# Antibody variants against methylated-DNA--[protein]-cysteine S-methyltransferase

The target, methylated-DNA--[protein]-cysteine S-methyltransferase: MANEIVYGFAETPFGTIIVARTIDGICDLQFLGWNRMEVIHELASHWGVYTPTTQNDLMADTVKRVIFDEYDHPLKLDLQGTDFQKKVWSELLKVKKGETLSYQELAERIDQPKAVRAVASAVAENRIAMLVPCHRIIHKDGTTGEYHWGRELKKQLLEWEKKTVDNA

The starting antibody Fv, numbered sequentially along each chain: VH: EVQLVQSGAEVKKPGESLKISCKGSGYNFDFHSIGWVRQMPGKGLEWMGIIYIFPGRARYSPSFQGQVTISADKSITTAYLQWSSLKASDTAMYYCAREATKKRPLYWGQGTLVTVSS VL: DIVMTQTPLSSPVTLGQPASISCRSSQSYDADFTLSPVSWLQQRPGQPPRLLIYDASKRTSGVPDRFSGSGAGTDFTLKISRVEAEDVGVYYCMQWLSPRWTFGGGTKVEIK

Modelled complex:
Amino acid sequence: MANEIVYGFAETPFGTIIVARTIDGICDLQFLGWNRMEVIHELASHWGVYTPTTQNDLMADTVKRVIFDEYDHPLKLDLQGTDFQKKVWSELLKVKKGETLSYQELAERIDQPKAVRAVASAVAENRIAMLVPCHRIIHKDGTTGEYHWGRELKKQLLEWEKKTVDNA
Amino acid sequence: EVQLVQSGAEVKKPGESLKISCKGSGYNFDFHSIGWVRQMPGKGLEWMGIIYIFPGRARYSPSFQGQVTISADKSITTAYLQWSSLKASDTAMYYCAREATKKRPLYWGQGTLVTVSS
Amino acid sequence: DIVMTQTPLSSPVTLGQPASISCRSSQSYDADFTLSPVSWLQQRPGQPPRLLIYDASKRTSGVPDRFSGSGAGTDFTLKISRVEAEDVGVYYCMQWLSPRWTFGGGTKVEIK
């Protein structure tokens, strides 16, 4: 059976995103910035073994609405990585909008308190922005830290999430 | 209740500037977007653009890019549509509307009639 | 770019008879997502548009049940089971694909 991948583009308040899914669920979600062609080429290379490849921007827009407009539509995730990475990402899924954790706290939650550097690497390697909420992991001192798609974007997302929760 | 209240009708001459407004109330203005729609006399609806109030990002239809400016002032919960130099072909009804969400039906302003004639 | 093609352009109808309006999207929807971001708007003479139907088939609060929407994929339909005098106006289908709003060309419903 062919391994289909569907991808598409959607516009969010914070920029354009590219979203990809397999039959098992959303497997990639990335913000596109000034380096959009580099992101698109990397995504194509990473998922290149999947055929056929189909573009459908409605799929991406549906995902955007679930994330940013609180649209009630079930989304499945296809987390592809090592067992350790999936353990970290699965714990990230429990961090709710408006909450943050430190990298140390995340390591403790997965019973790996000595593996903070490895946890930070797994967080940074997340391919599914927002739905796997790596932006909610910050430094112990409260500083935002780096983000795969940019430090300023991370700050804006956290501010937006706090504002959304405070007004609910 | 959610309301979008637009500024009053305008009669202008070609070459003049104009800024019309859309004031939102009854919801968290910063959390939503405002779209602008043109309806030329006797014609259908045309999407002009949208502004995401937070973080203040406007996007335009290709047909209107460079022709108008969409902006907002969060402190008075108001979005704007602005021309630097009007043309007779800008004569139309202009609507603002809030993007639909699952539990928030699409809301439309009452419209602002702009008449541009020499 | 998405195009929404709406037919007919004009629908003169005898009072109490049905009307049916079609809208075809140029973009095929993903079969794995049942989201149908198609709305139907009513614009009565001299009034702003108002939302009748959202998500292809869901009536907005206060819309009479003589209005029904249906469709999937590329083809969507608005039906009025019994046209009343207050139903005179122009009806638009509309699709949301952020940031773009795409309107059909409109169908004028009038009493003959």

All structures and binding outcomes here come from computation, not measurement.

## VH R57Y/R59K and VL Y29R

VH R57 and R59 both form salt bridges with target E11, while VL Y29 rests against target L58. Will VH R57Y/R59K with VL Y29R let the binder engage the target more strongly?

No, predicted engagement is far weaker, and no reliable pose emerges. Disturbing the arginine pair at E11 is a plausible cause, though the three replacements cannot be separated.

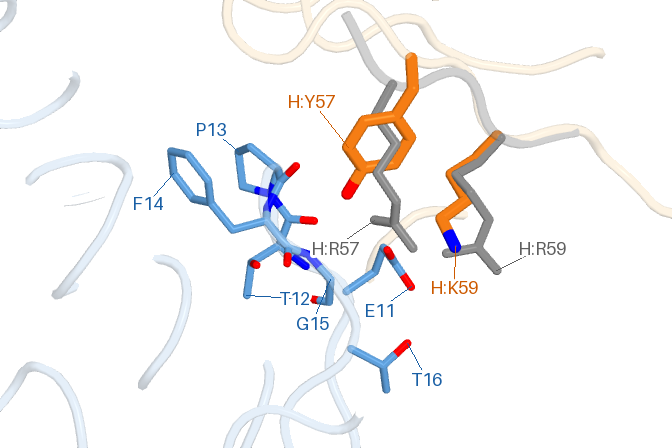
VH R57Y/R59K laid onto the parent's pose near target E11 and T12, with old side chains gray, new ones orange and target residues blue. Here and below, any dashes link polar atoms that lie close in one sampled model; the text goes by what most predictions agree on, which may be fewer bonds.

## VH R57Y and VL S98H

VH R57 also hydrogen-bonds to the backbone of target T12, and VL S98 to target D61 and K64. Does VH R57Y with VL S98H leave binding intact?

No, it severely impairs predicted binding, leaving the binder's placement uncertain. Tyrosine cannot supply arginine's charge, and histidine may fit the serine's polar site poorly.

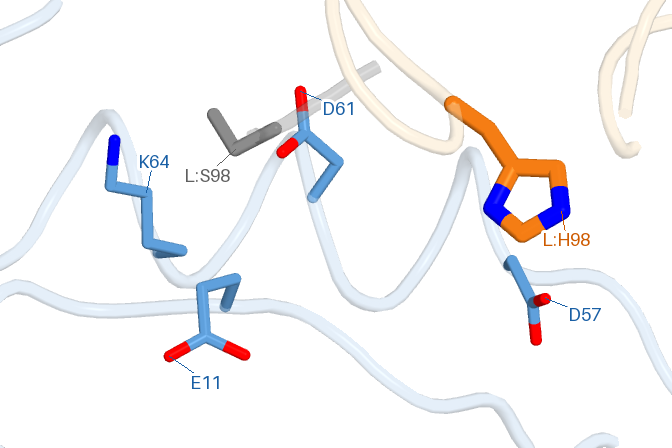
VL S98H overlaid on the parent's pose beside target D61 and K64.

## VH F54R and VL Y29R/D55Y

VH F54 lies against target F14, E159 and W160. VL Y29 touches target L58, and VL D55 hydrogen-bonds to target Y71. Can you tell whether VH F54R with VL Y29R/D55Y damages the interface?

Yes, binding is expected to suffer greatly. There is no dependable pose to inspect, but placing two arginines against largely nonpolar patches may be costly.

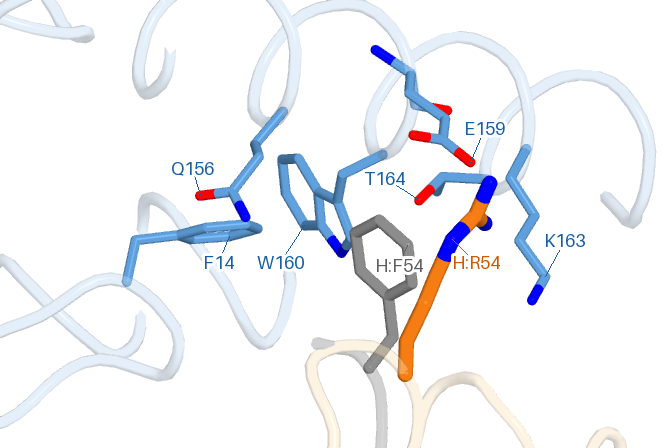
VH F54R placed on the parent's pose near target F14, E159 and W160.

## VL S98K/P99H

VL S98 hydrogen-bonds to target D61 and K64, and VL P99 touches target E11. Will VL S98K/P99H strengthen engagement?

No, modelled binding is much weaker, with no settled pose. Lysine might be repelled by target K64, and removing proline could loosen the loop.

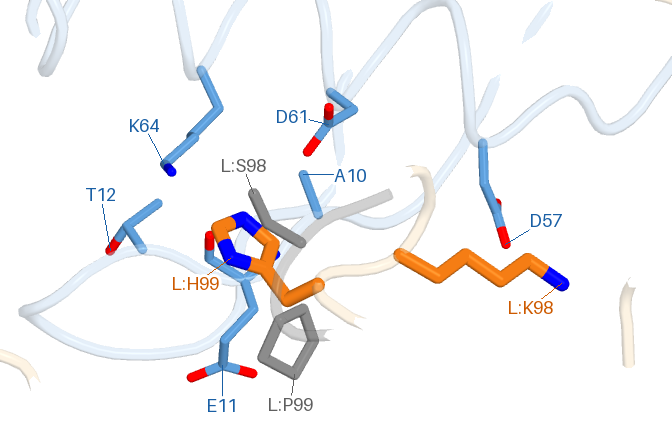
VL S98K/P99H superimposed on the parent's pose near target E11, D61 and K64.

## VH F54K/P55M

VH F54 contacts target F14, E159 and W160, while VH P55 covers target P13 and F14. Does VH F54K/P55M leave binding intact?

Yes, predicted binding is essentially untouched, and the starting design remains the parent. VH K54 meets target F14 and Q156, and VH M55 also touches F14. Elsewhere, VH E99 gains a salt bridge with target K64, while VH R57 loses its bond to target T12. The long side chains probably replace some ring packing, with other gains and losses balancing out.

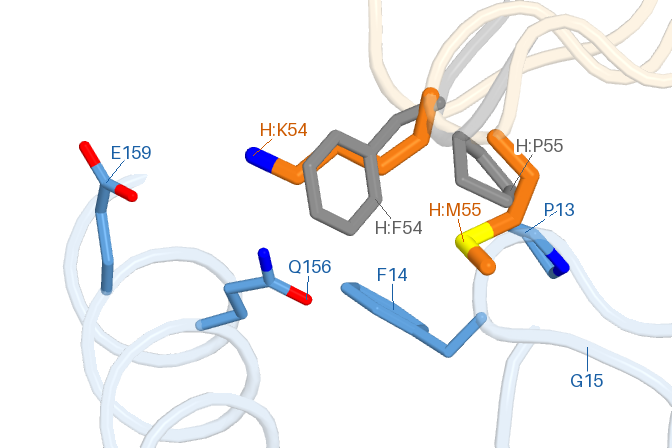
VH F54K/P55M near target F14 and Q156, with the parent laid onto the new pose.

## VH P55F/R57W

VH P55 sits on target P13 and F14, and VH R57 pairs with target E11. Would you expect VH P55F/R57W to damage the interface?

Yes, predicted binding suffers badly, and the complex has no trustworthy arrangement. Tryptophan cannot form the salt bridge, and two bulky rings may crowd this target loop.

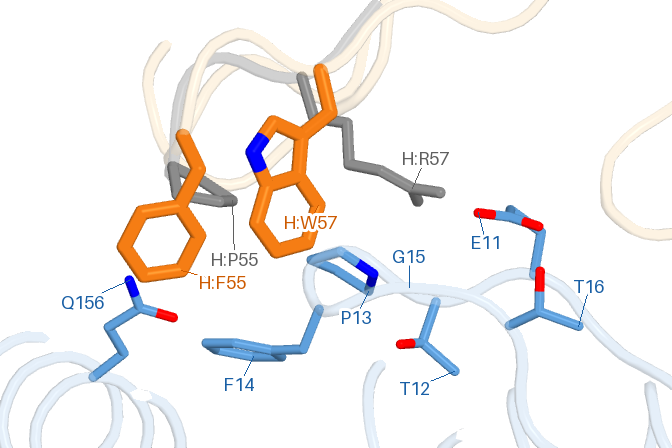
VH P55F/R57W beside target E11, P13 and F14.

## VH G56N/R57Y

VH G56 makes no steady target contact, whereas VH R57 reaches target E11, T12 and G15. Will VH G56N/R57Y make the binder hold more tightly?

No, the computed hold is far weaker and the pose unresolved. Losing arginine is again the likely problem, although replacing flexible glycine could also strain the loop.

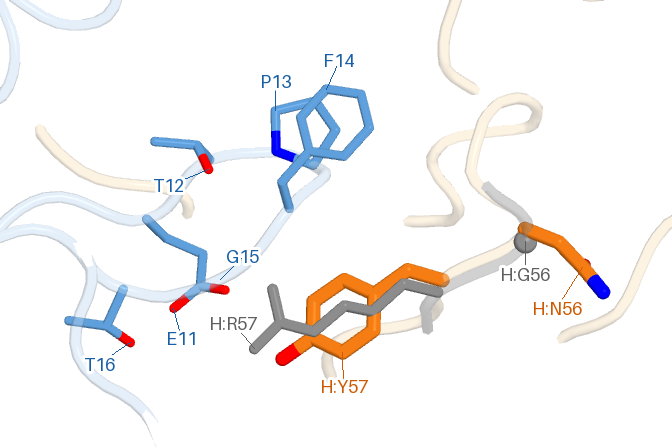
VH G56N/R57Y laid onto the parent's pose along target E11 to T16.

## VH R57K and VL D55A

VH R57 bridges to target E11, and VL D55 hydrogen-bonds to target Y71. Does VH R57K with VL D55A preserve binding?

No, it sharply impairs predicted binding and yields no convincing pose. Lysine keeps the charge, so arginine's flat, hydrogen-bonding guanidinium group may matter in itself. A cost from VL D55A cannot be excluded.

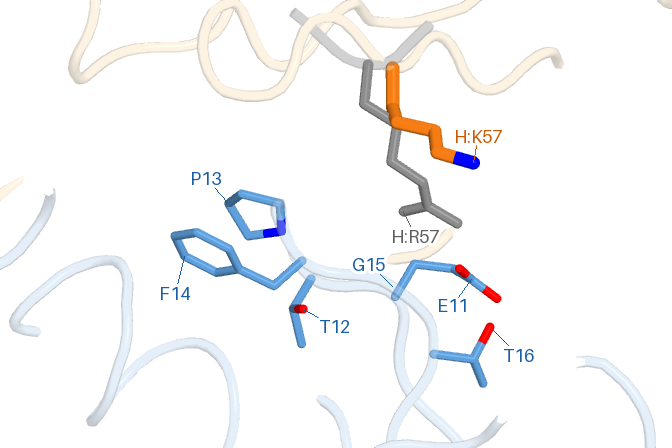
VH R57K near target E11, T12 and G15.

## VH T101K and VL F33Y

VH T101 touches target D69, and VL F33 leans on target M59. Can you tell whether VH T101K with VL F33Y harms the interface?

No, it is predicted to benefit binding, and this variant becomes the parent. VH K101 still touches D69 and adds a hydrogen bond to the backbone of target F68. VL Y33 keeps M59 and also reaches target L75. A positive charge beside an acidic loop and broader aromatic packing could both contribute.

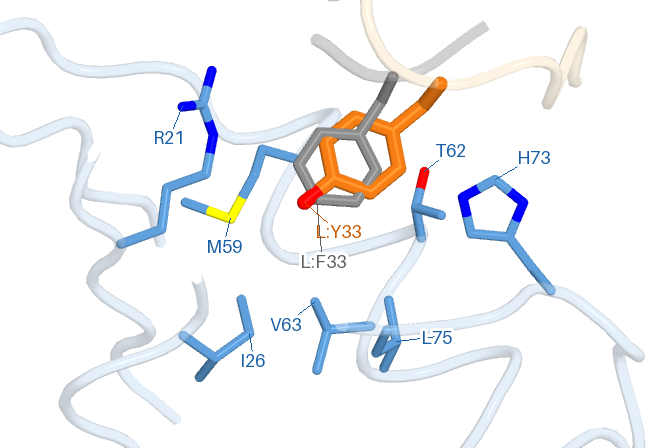
VL F33Y among target R21, I26, M59 and L75.

## VH P55F and VL S98N

In the new parent, VL S98 touches target E11 and bonds through its backbone to target D61. VH P55 still covers target P13 and F14. Will VH P55F with VL S98N strengthen engagement?

No, expected binding is far weaker, and no pose is well supported. A rigid phenyl ring may fit less easily at VH 55 than flexible methionine, but the asparagine could also be responsible.

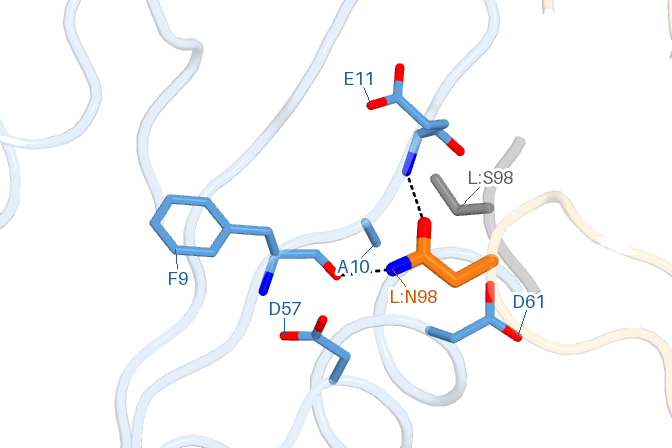
VL S98N near target F9, E11 and D61.

## VH F31D/Y52V

VH F31 only grazes target W160 and T164, while VH Y52 lies against target T12 and P13. Does VH F31D/Y52V leave binding intact?

No, it greatly impairs modelled binding, and the binder cannot be placed reliably. Valine probably falls short of the surface tyrosine covers, and aspartate may be unwelcome near target E70.

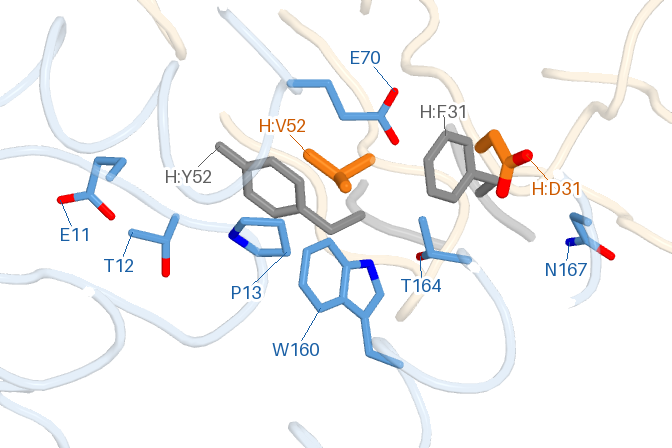
VH F31D/Y52V with target T12, P13, E70 and W160.

## VH F54N and VL T34E

VH F54 rests on target F14, E159 and W160, and VL T34 brushes target H73. Would you expect VH F54N with VL T34E to damage the interface?

Yes, computed binding suffers heavily, without a credible pose. Asparagine may be too short and polar to cover F14 as phenylalanine or lysine does, and the added glutamate could carry its own penalty.

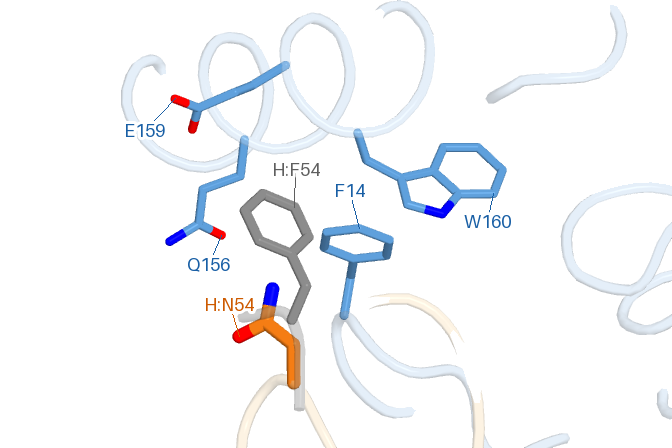
VH F54N beside target F14, E159 and W160.

## VH K102R and VL D55G/S98Q

VH K102 lies along target E70 and Y71, VL D55 hydrogen-bonds to that same Y71, and VL S98 contacts target E11 and D61. Will VH K102R with VL D55G/S98Q let the binder engage more strongly?

Yes, predicted engagement is far stronger, and this variant becomes the parent. VH R102 keeps both contacts and adds a backbone-to-backbone hydrogen bond with target D69. VL Q98 touches D61 and bonds to the backbone of target F9, while VL G55 has no steady contact.

Elsewhere, VH E99 gains a salt bridge with target R65 and VL W96 settles against target Y71, although VL D30 loses its bridge to target R21. Glutamine's reach and a closer fit around Y71 may explain the gain, but no single replacement can take the credit.

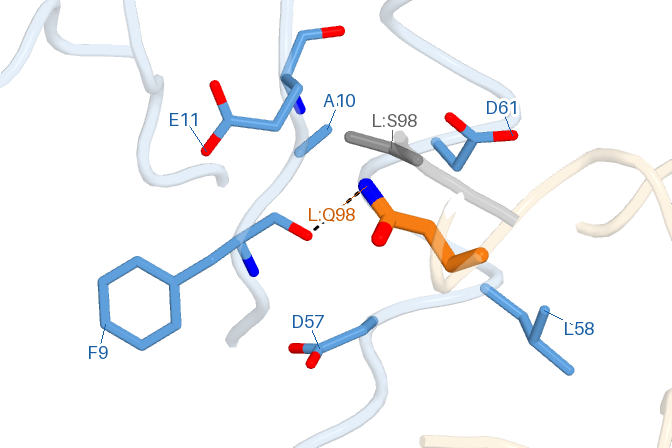
VL S98Q near target F9 and D61, with the previous parent laid onto the new pose.

## VH F54Y and VL W96D

VH F54 meets target F14, E159 and W160. VL W96 rests against target R65 and Y71, its backbone bonding to R65. Does VH F54Y with VL W96D leave binding intact?

No, it strongly impairs predicted binding, so the parent stays. VH Y54 keeps its packing and adds hydrogen bonds to target E159 and the backbone of target Q156. VL D96 forms a salt bridge with target R65 but sits near negatively charged target D61. Target R65 also loses its bridge to VH E99 and ends up close to positive VH R104. Lost tryptophan packing and these repulsions probably outweigh the new bonds, though neither replacement is tested alone.

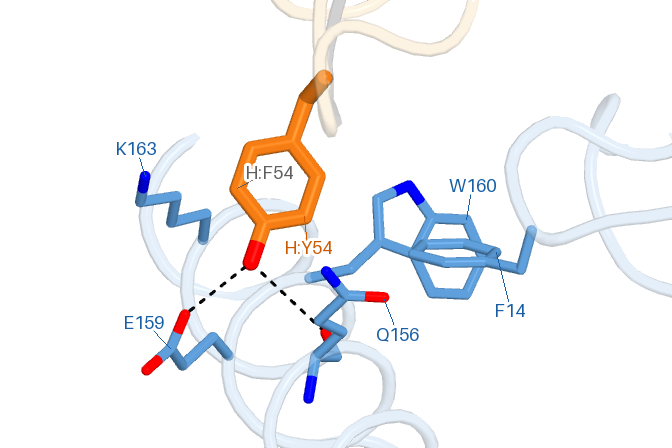
VH F54Y among target F14, Q156, E159 and W160.

## What this target wants from a binder

The best design overall carries VH T101K/K102R and VL F33Y/D55G/S98Q, and is predicted to bind far better than the start.

Its sequence: VH: EVQLVQSGAEVKKPGESLKISCKGSGYNFDFHSIGWVRQMPGKGLEWMGIIYIFPGRARYSPSFQGQVTISADKSITTAYLQWSSLKASDTAMYYCAREAKRKRPLYWGQGTLVTVSS VL: DIVMTQTPLSSPVTLGQPASISCRSSQSYDADYTLSPVSWLQQRPGQPPRLLIYGASKRTSGVPDRFSGSGAGTDFTLKISRVEAEDVGVYYCMQWLQPRWTFGGGTKVEIK

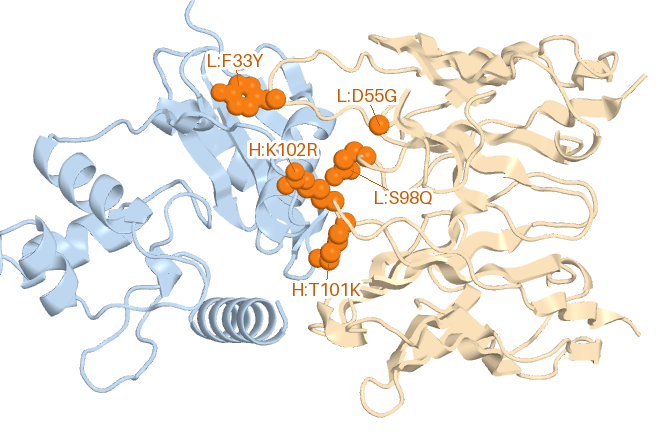
The final complex, with the target pale blue, the binder pale orange and side chains that differ from the start as orange spheres.

Around target E11 to G15, the predictions favor arginines at VH 57 and 59, an aromatic ring at VH 52, and side chains at VH 54 and 55 that can cover target F14. Phenylalanine with proline serves there, and lysine with methionine does about as well.

Along target F68 to Y71, they favor long, positive side chains at VH 101 and 102, with VL W96 against target R65 and Y71. VL Y29 and L97 cover target L58, tyrosine at VL 33 spans target M59 and L75, and glutamine at VL 98 reaches the target backbone. In this combination, the VL D55 hydrogen bond is dispensable.

The predictions disfavor every variant that replaces VH R57, even with lysine, as well as those with phenylalanine at VH 55, arginine at VL 29, or a short side chain at VH 52, VH 54 or VL 96. Because the replacements always come in groups, each preference remains an inference.